Designing a minibinder against an Actinomycetes DUF4157 domain-containing protein

Target sequence: MTAAQRLRQAANLINGSTVLGVAVAVAARTRLSSGPRGLILAAGYRWRLPFARAFTLGNVVLCRGPAHDLLSLPALLGHEERHCTQYAWCLGVPFIPLYLAAAGWSVLRTGNPGTANIFERHAGLAAGGYPSGESLASRGWS

Starting binder sequence: PPSPEEREAIYDYIARRAAEGAEESLRNAIEANERLQEAYAAAEEAEDEEDEEEEEEVEEIILELQAEVISNLMNFQMNEIILFIVFLLRQ

The predicted pose of the binder on its target:
């Protein structure tokens, strides 16, 4: 584990985002396992929201299927890991309103909360299952 | 004041103890969560059999195991912070 990955882990503990992730994982009755690079995987997420096959709270990556499905999709896991880094850079709690503002902007521009969302574009739209921003750019903004 | 060699030995000791604590805490959290999954299945079975007394007993066990998972994950995180602080002090 690199020094940057340790800093990310420590920052997300201090800012409370990993604590929130653990609380959600326990409340949703997920199965926990150790992930790579300081991540904690919470499998079997059954709550209706968010509408995603995987999502991240601090260093906790929650997924609806078993942990091995997520581990077999390194592009998706890397996408969620980049959200883990975003929590650290935004100091935890402020990331949530910033993400929602970016999602709202994306909805206004494209009808999709991810396609023009800077946080989702940074994490990798295709890896996260969002429509390509290239397609949007070629249709109306280039 | 400690010599440079004594200081490095102190940092090595603290880092080793924190790494051992982090590994143990994460293992304990995962093991408690595995028992939690068994308790969830038992609670579902008790609900299906309409055994309210057994269901209440299993739910108390669930609460205790949830606290154990949370406590061990908090200990894991605190040990990882100690490792990072030692890394910073050795720079």
């Amino acid at each position: 584990m690199t020094a940057a990955q340790r800093l990310r882990q420590a920052a997300n503990l201090i800012n409370g985002s990993t604590v929130l992730g653990v609380a959600v994982a326990v409340a949703a009755r997920t199965r926990l396992s150790s992930g790579p690079r300081g991540l904690i995987l919470a499998a079997g997420y059954r709550w209706r929201l968010p509408f995603a096959r995987a999502f991240t709270l601090g260093n906790v990556v929650l997924c609806r299927g078993p942990a091995h499905d997520l581990l077999s999709l390194p592009a998706l896991l890397g996408h969620e890991e980049r959200h883990c880094t975003q929590y650290a850079w935004c100091l935890g709690v402020p990331f949530i309103p910033l993400y929602l503002a970016a999602a709202g902007w994306s909805v206004l521009r494209t009808g999709n909360p991810g396609t023009a969302n800077i946080f989702e574009r940074h994490a990798g739209l295709a890896a996260g299952g969002y429509p390509s921003g290239e397609s949007l750019a070629s249709r109306g903004w280039s | 004041p400690p010599s440079p060699e004594e200081r490095e030995a102190i940092y090595d000791y603290i880092a080793r103890r924190a790494a051992e604590g982090a590994e143990e805490s994460l293992r304990n959290a995962i093991e408690a969560n595995e028992r939690l999954q068994e308790a969830y299945a038992a609670a579902e079975e008790a609900e299906d059999e309409e055994d309210e007394e057994e269901e209440e007993e299993v739910e108390e066990i669930i609460l205790e195991l949830q606290a154990e998972v949370i406590s061990n994950l908090m200990n894991f995180q605190m040990n990882e912070i100690i490792l990072f602080i030692v890394f910073l002090l050795r720079q």

All structures and binding effects described here are computed, and none has been measured.

Step 1. In the binder's first helix, Y40 rests against target R29. Should the replacement Y40F bind worse than the parent, meaning the best design so far?

Result: Yes, it is predicted to bind far worse. No reliable bound arrangement emerges. Only a hydroxyl is removed, so that group may matter beside the charged arginine.

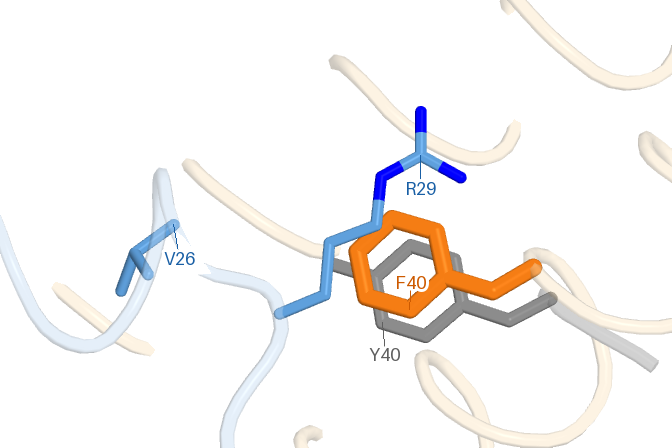
Y40F near target V26 and R29, with the old side chain gray, the new one orange and target residues blue. Only one of the repeated predictions is pictured each time, with dashes for its possible hydrogen bonds; the text follows the consensus of the predictions, so the two can differ.

Step 2. F76, in the binder's second helix, grazes target Q9. Is it true that F76I binds more poorly than the parent?

Result: Yes, predicted binding is weaker. I76 reaches target L13 and V19, but the binder shifts, and its Q66 and I70 leave target V26. The new hydrophobic contacts apparently do not make up for those lost.

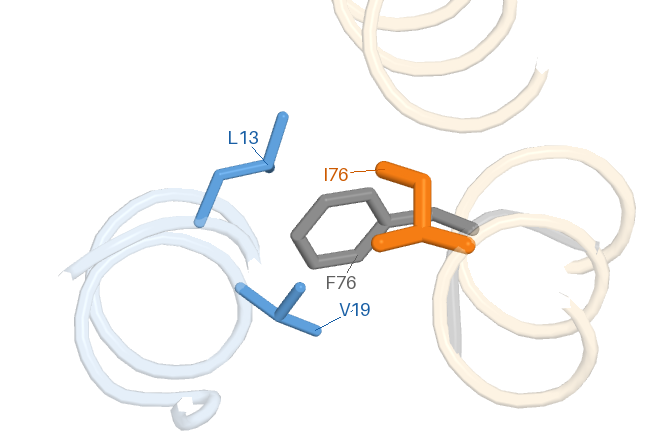
F76I with target L13 and V19, the old binder overlaid on the new pose.

Step 3. Binder N33 hydrogen-bonds to the backbone of target T30 and L32 and lies against R31 and L32, while binder I70 touches target V26. How does N33G+I70V change predicted affinity?

Result: It falls sharply. The model finds no convincing placement. Glycine has no side chain to make those bonds and valine offers less packing surface, so either could be responsible.

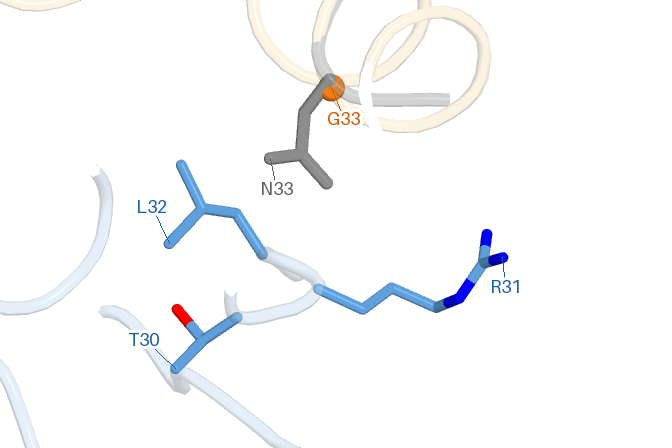
N33G with target T30, R31 and L32, the variant overlaid on the parent's pose.

Step 4. E80, in the binder's second helix, forms a salt bridge with target R6 and touches Q9. Should E80Y bind worse than the parent?

Result: No, it should bind better, and it becomes the parent. Y80 lies against target R6, Q9, A10 and L13 and hydrogen-bonds to Q9. Binder F76 also reaches target L13, and binder Q77 bonds to that residue's backbone. Covering this partly hydrophobic helix face with a ring seems worth more than the salt bridge.

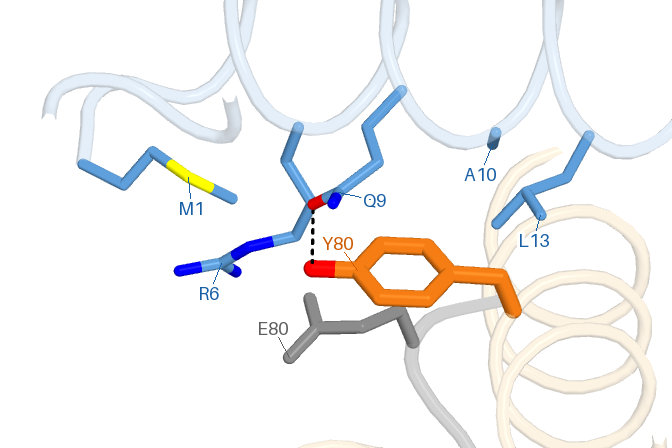
E80Y with target R6, Q9, A10 and L13.

Step 5. I30, in the binder's first helix, sits against target strand residues L32, S33 and S34. Does I30R bind more poorly than the parent?

Result: Yes, far more poorly in the prediction. No dependable pose is found. A long, charged side chain may fit badly where compact isoleucine meets the strand.

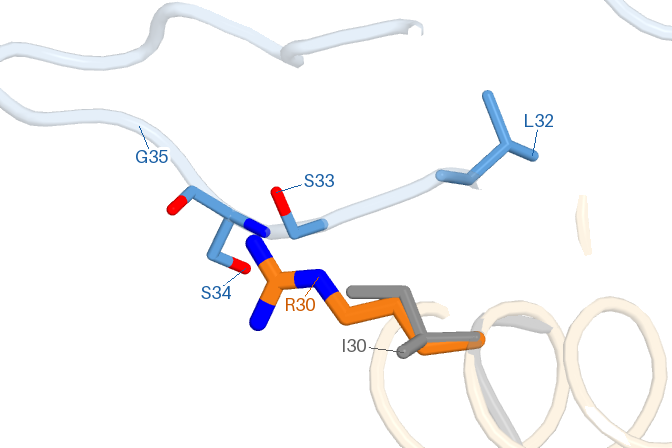
I30R with target L32, S33 and S34, the variant overlaid on the parent's pose.

Step 6. In the binder's second helix, M74 has no lasting target contact and I81 just brushes target I14. What does M74L+I81R do to predicted affinity?

Result: It rises, and both replacements are carried forward. L74 lightly touches target V19, and R81 still only brushes I14. Binder Q66 and V69 now meet target V26, and binder L73 meets V19. The helix may sit better overall, but neither replacement can be credited alone.

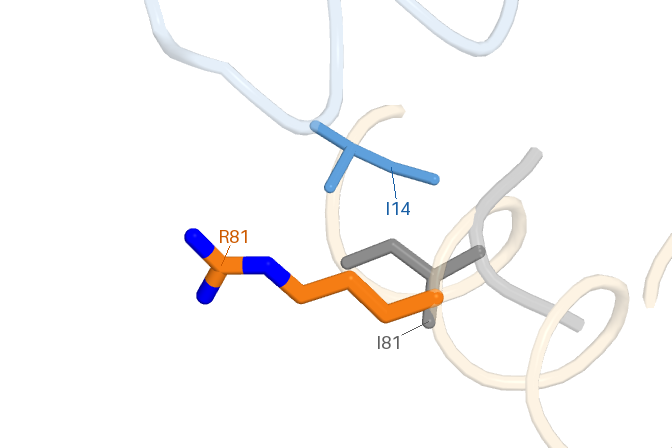
I81R beside target I14.

Step 7. Binder Y40 still rests on target R29. In this newer parent, should Y40F weaken binding?

Result: Yes, the predicted loss is again large. This time F40 stays against R29, while binder N33 loses contact with target R31. The hydroxyl appears to matter in both backgrounds, though the contacts do not show why.

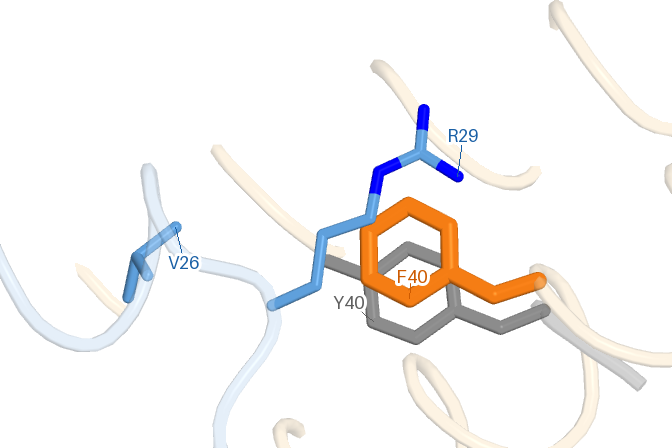
Y40F with target V26 and R29.

Step 8. Binder F76 touches target L13, and binder Y80 covers A10 and L13 while hydrogen-bonding to Q9. Is F76Y+Y80W a poorer binder than the parent?

Result: Yes, modelled binding is weaker. Both rings touch target L13, W80 also meets Q9 and A10, and the bond to Q9 now comes from Y76. Such similar contacts explain neither the loss nor which replacement causes it.

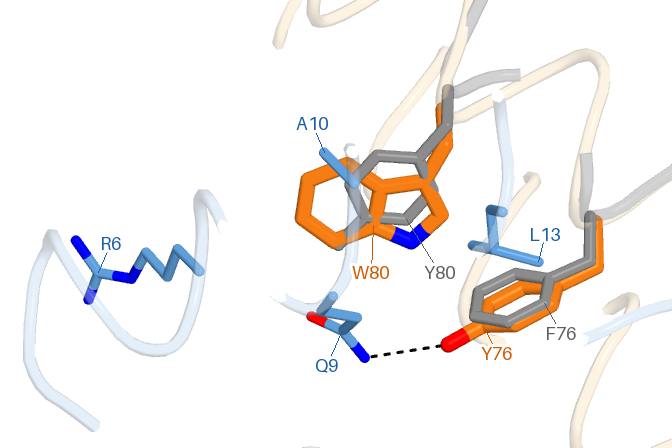
F76Y+Y80W with target R6, Q9, A10 and L13.

Step 9. Q66, in the binder's second helix, leans on target V26. How does predicted affinity respond to Q66Y?

Result: It drops steeply. Y66 keeps the V26 contact, and binder E44 gains a salt bridge with target R29. However, binder I30 leaves target S34, and binder N33 loses R31 and its bond to the L32 backbone. The bulky ring may disturb the first helix's fit along the strand.

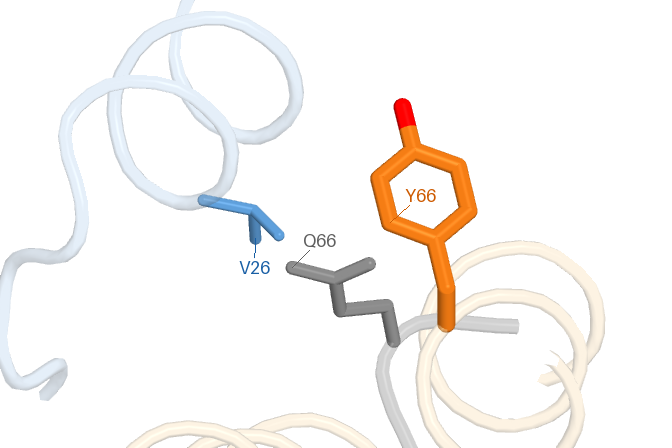
Q66Y beside target V26.

Step 10. Binder N33 hydrogen-bonds to the backbone of target T30 and L32. Should N33D bind worse than the parent?

Result: Yes, it should bind much worse. No credible complex is predicted. Aspartate is about the size of asparagine but cannot donate a side-chain hydrogen bond, which suggests that the target backbone needs the amide.

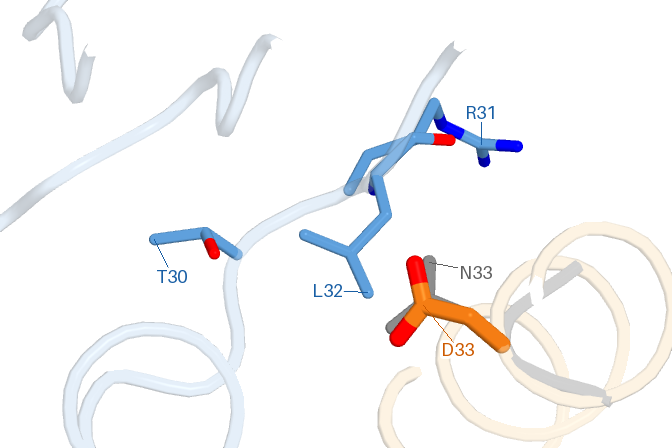
N33D with target T30, R31 and L32, the variant overlaid on the parent's pose.

Step 11. V69, in the binder's second helix, presses on target V26. Is it true that V69G binds more poorly than the parent?

Result: Yes, predicted binding is far weaker. The variant has no well-defined pose. Glycine removes the hydrophobic contact and may also loosen the helix.

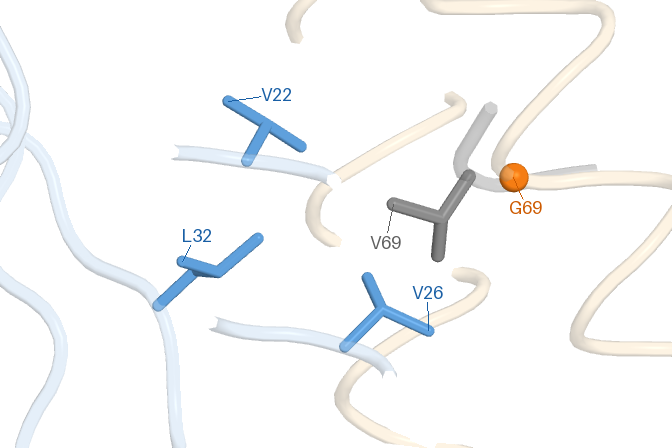
V69G with target V22, V26 and L32.

Step 12. In the binder's second helix, E59 grazes target R29 and V69 touches V26. What change in predicted affinity follows E59D+V69A?

Result: It falls a long way. Neither shorter side chain keeps a stable target contact, and binder L26 and I30 lose target I40 and S34, respectively. This fits a need for bulk at binder position 69, although E59D may contribute.

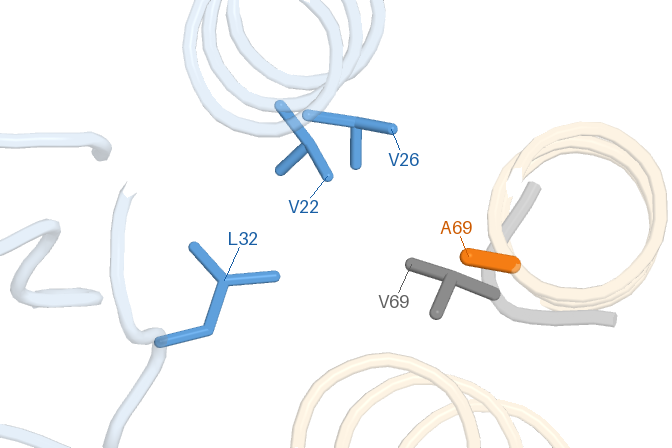
V69A with target V22, V26 and L32.

Step 13. Binder R81 makes only light contact with target I14. Should R81E bind worse than the parent?

Result: Yes, far worse according to the model. It cannot place the binder reliably. So slight a contact does not explain this, but negative charge may be unwelcome near the end of the target helix, where backbone carbonyls point outward.

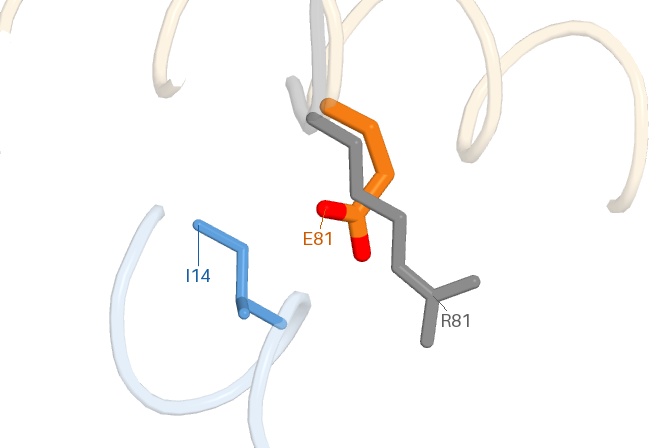
R81E with target I14, the variant overlaid on the parent's pose.

Step 14. E34, in the binder's first helix, brushes target R31, and binder Y80 bonds to Q9 and covers A10 and L13. Does E34Q+Y80I bind more poorly than the parent?

Result: Yes, the computed loss is large. Q34 still brushes R31, and I80 keeps A10 and L13 but lacks the Q9 bond. Binder Q66 and V69 also leave target V26. Losing the tyrosine is a plausible cause, but so is removing a negative charge near R31.

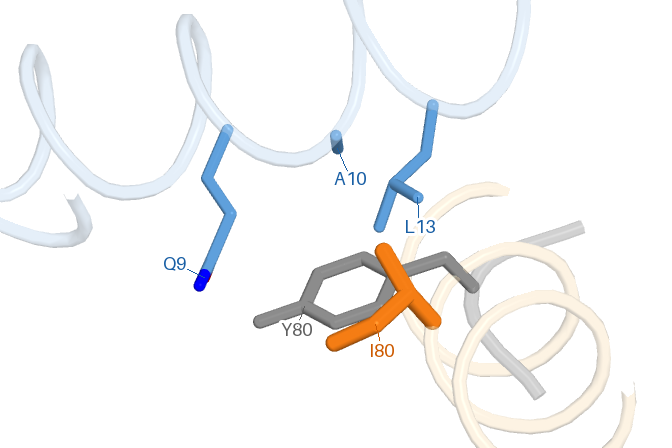
Y80I with target Q9, A10 and L13.

Step 15. Binder I30 lies against target S33 and S34. How does I30K affect predicted affinity?

Result: It falls. K30 finds no lasting partner, and binder N33 loses target R31 and its bond to the T30 backbone. Binder I70 gains target V22 and A23, which apparently cannot offset the looser hold on the strand.

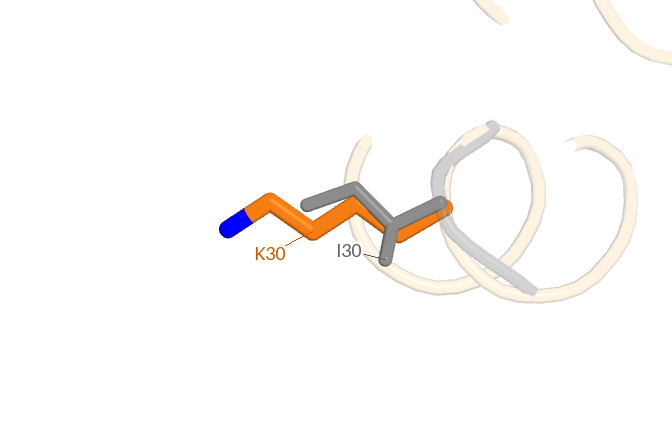
I30K, the old binder overlaid on the new pose, with no target residue near enough to draw.

Step 16. Should I30M, at that same contact with target S33 and S34, bind worse than the parent?

Result: Yes, it is expected to bind far worse. M30 also loses hold of the target, and binder N33 loses its bond to the L32 backbone. Methionine is uncharged, so the shared problem with arginine and lysine is probably a long, flexible side chain in place of a compact, branched one.

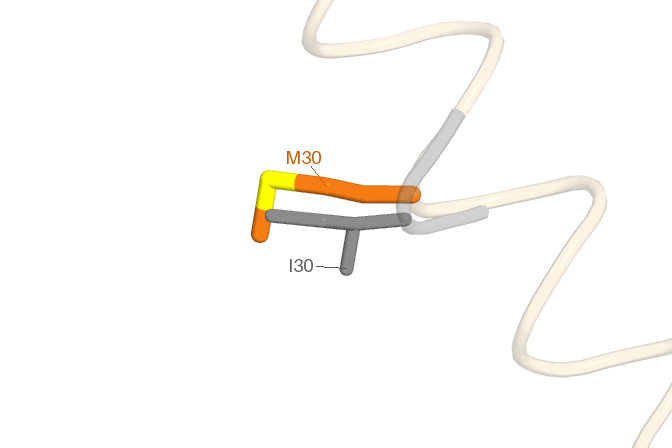
I30M, the old binder overlaid on the new pose, with no target residue near enough to draw.

Step 17. Q77, in the binder's second helix, touches target L13 and hydrogen-bonds to its backbone. Is Q77L a poorer binder than the parent?

Result: Yes, much poorer in the prediction. L77 touches target L13 and V19 but cannot make the bond. Binder Q66 and V69 lose target V26, and binder L73 loses V19. Glutamine's polar tip may help position the helix.

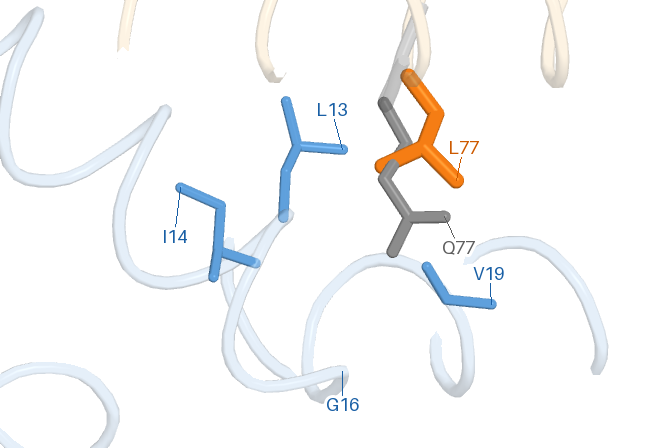
Q77L with target L13, I14, G16 and V19.

Step 18. Q37, in the binder's first helix, hydrogen-bonds to the backbone of target T30 and rests on R31. What happens to predicted affinity with Q37E?

Result: It falls sharply. E37 forms a salt bridge with R31, but the T30 bond disappears, the binder shifts, and its N33 loses the bond to target L32. Backbone bonding seems more valuable here than charge pairing.

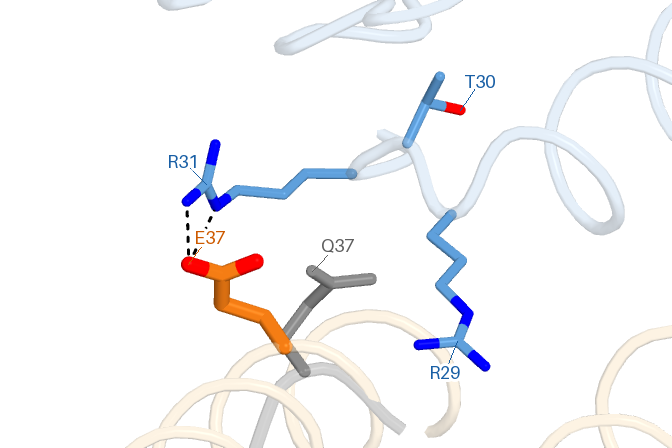
Q37E with target R29, T30 and R31.

Step 19. L73, in the binder's second helix, touches target V19 and V22. Should L73M bind worse than the parent?

Result: No, it should bind better, and it is kept. M73 stays on V22, while binder I70 gains target V22, A23 and V26. Binder Q77 and Y80 lose their hydrogen bonds to target L13 and Q9, so those bonds appear dispensable. Flexible methionine may let the helix settle against the hydrophobic patch.

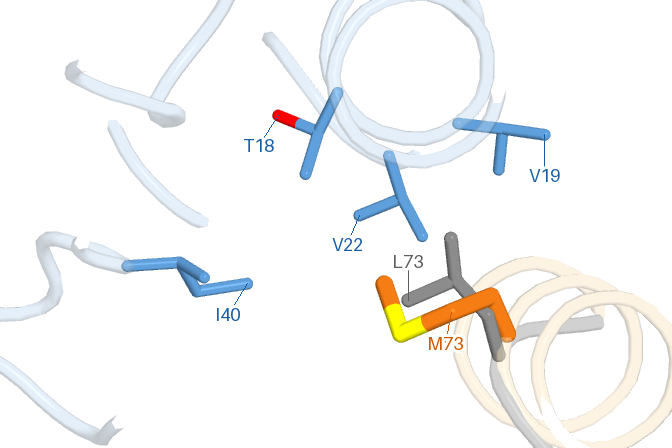
L73M with target T18, V19, V22 and I40.

The best design overall carries L73M+M74L+E80Y+I81R. It is predicted to bind far better than the starting binder, with a confidently modelled interface.

Final binder sequence: PPSPEEREAIYDYIARRAAEGAEESLRNAIEANERLQEAYAAAEEAEDEEDEEEEEEVEEIILELQAEVISNMLNFQMNYRILFIVFLLRQ

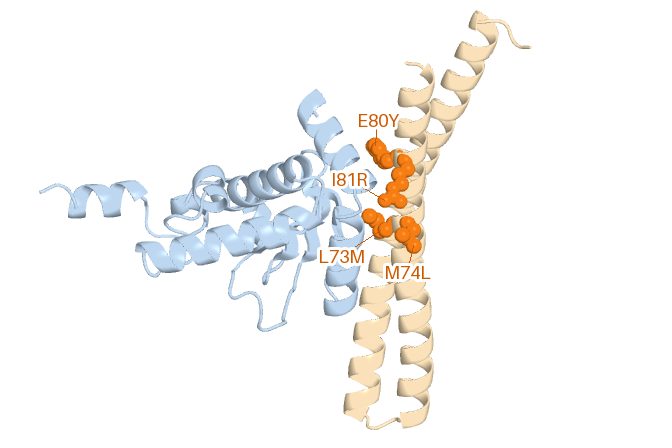
The final complex, with the target pale blue, the binder pale orange and the side chains that differ from the start shown as orange spheres.

What does this target want from a binder? Along target residues R29 to S34, the predictions favor a first helix with compact, branched I30, neutral amides at N33 and Q37 to bond with the target backbone, and Y40 with its hydroxyl beside target R29.

In the second helix, they favor hydrophobic V69, I70 and M73, alongside Q66, over target V22, A23 and V26. Further along, they favor F76, Q77 and Y80 around target L13. The best design also has R81 bonding to the backbone of target I14, F84 touching that residue and E59 pairing with target R29, though their individual benefits are not established.

On the binder, the predictions argue against long, flexible side chains at 30, acids at 33, 37 or 81, a bulky ring at 66, glycine at 69, isoleucine at 76 and leucine at 77. They generally favor keeping the strand contacts and the helix packing together over gaining a salt bridge at the expense of either.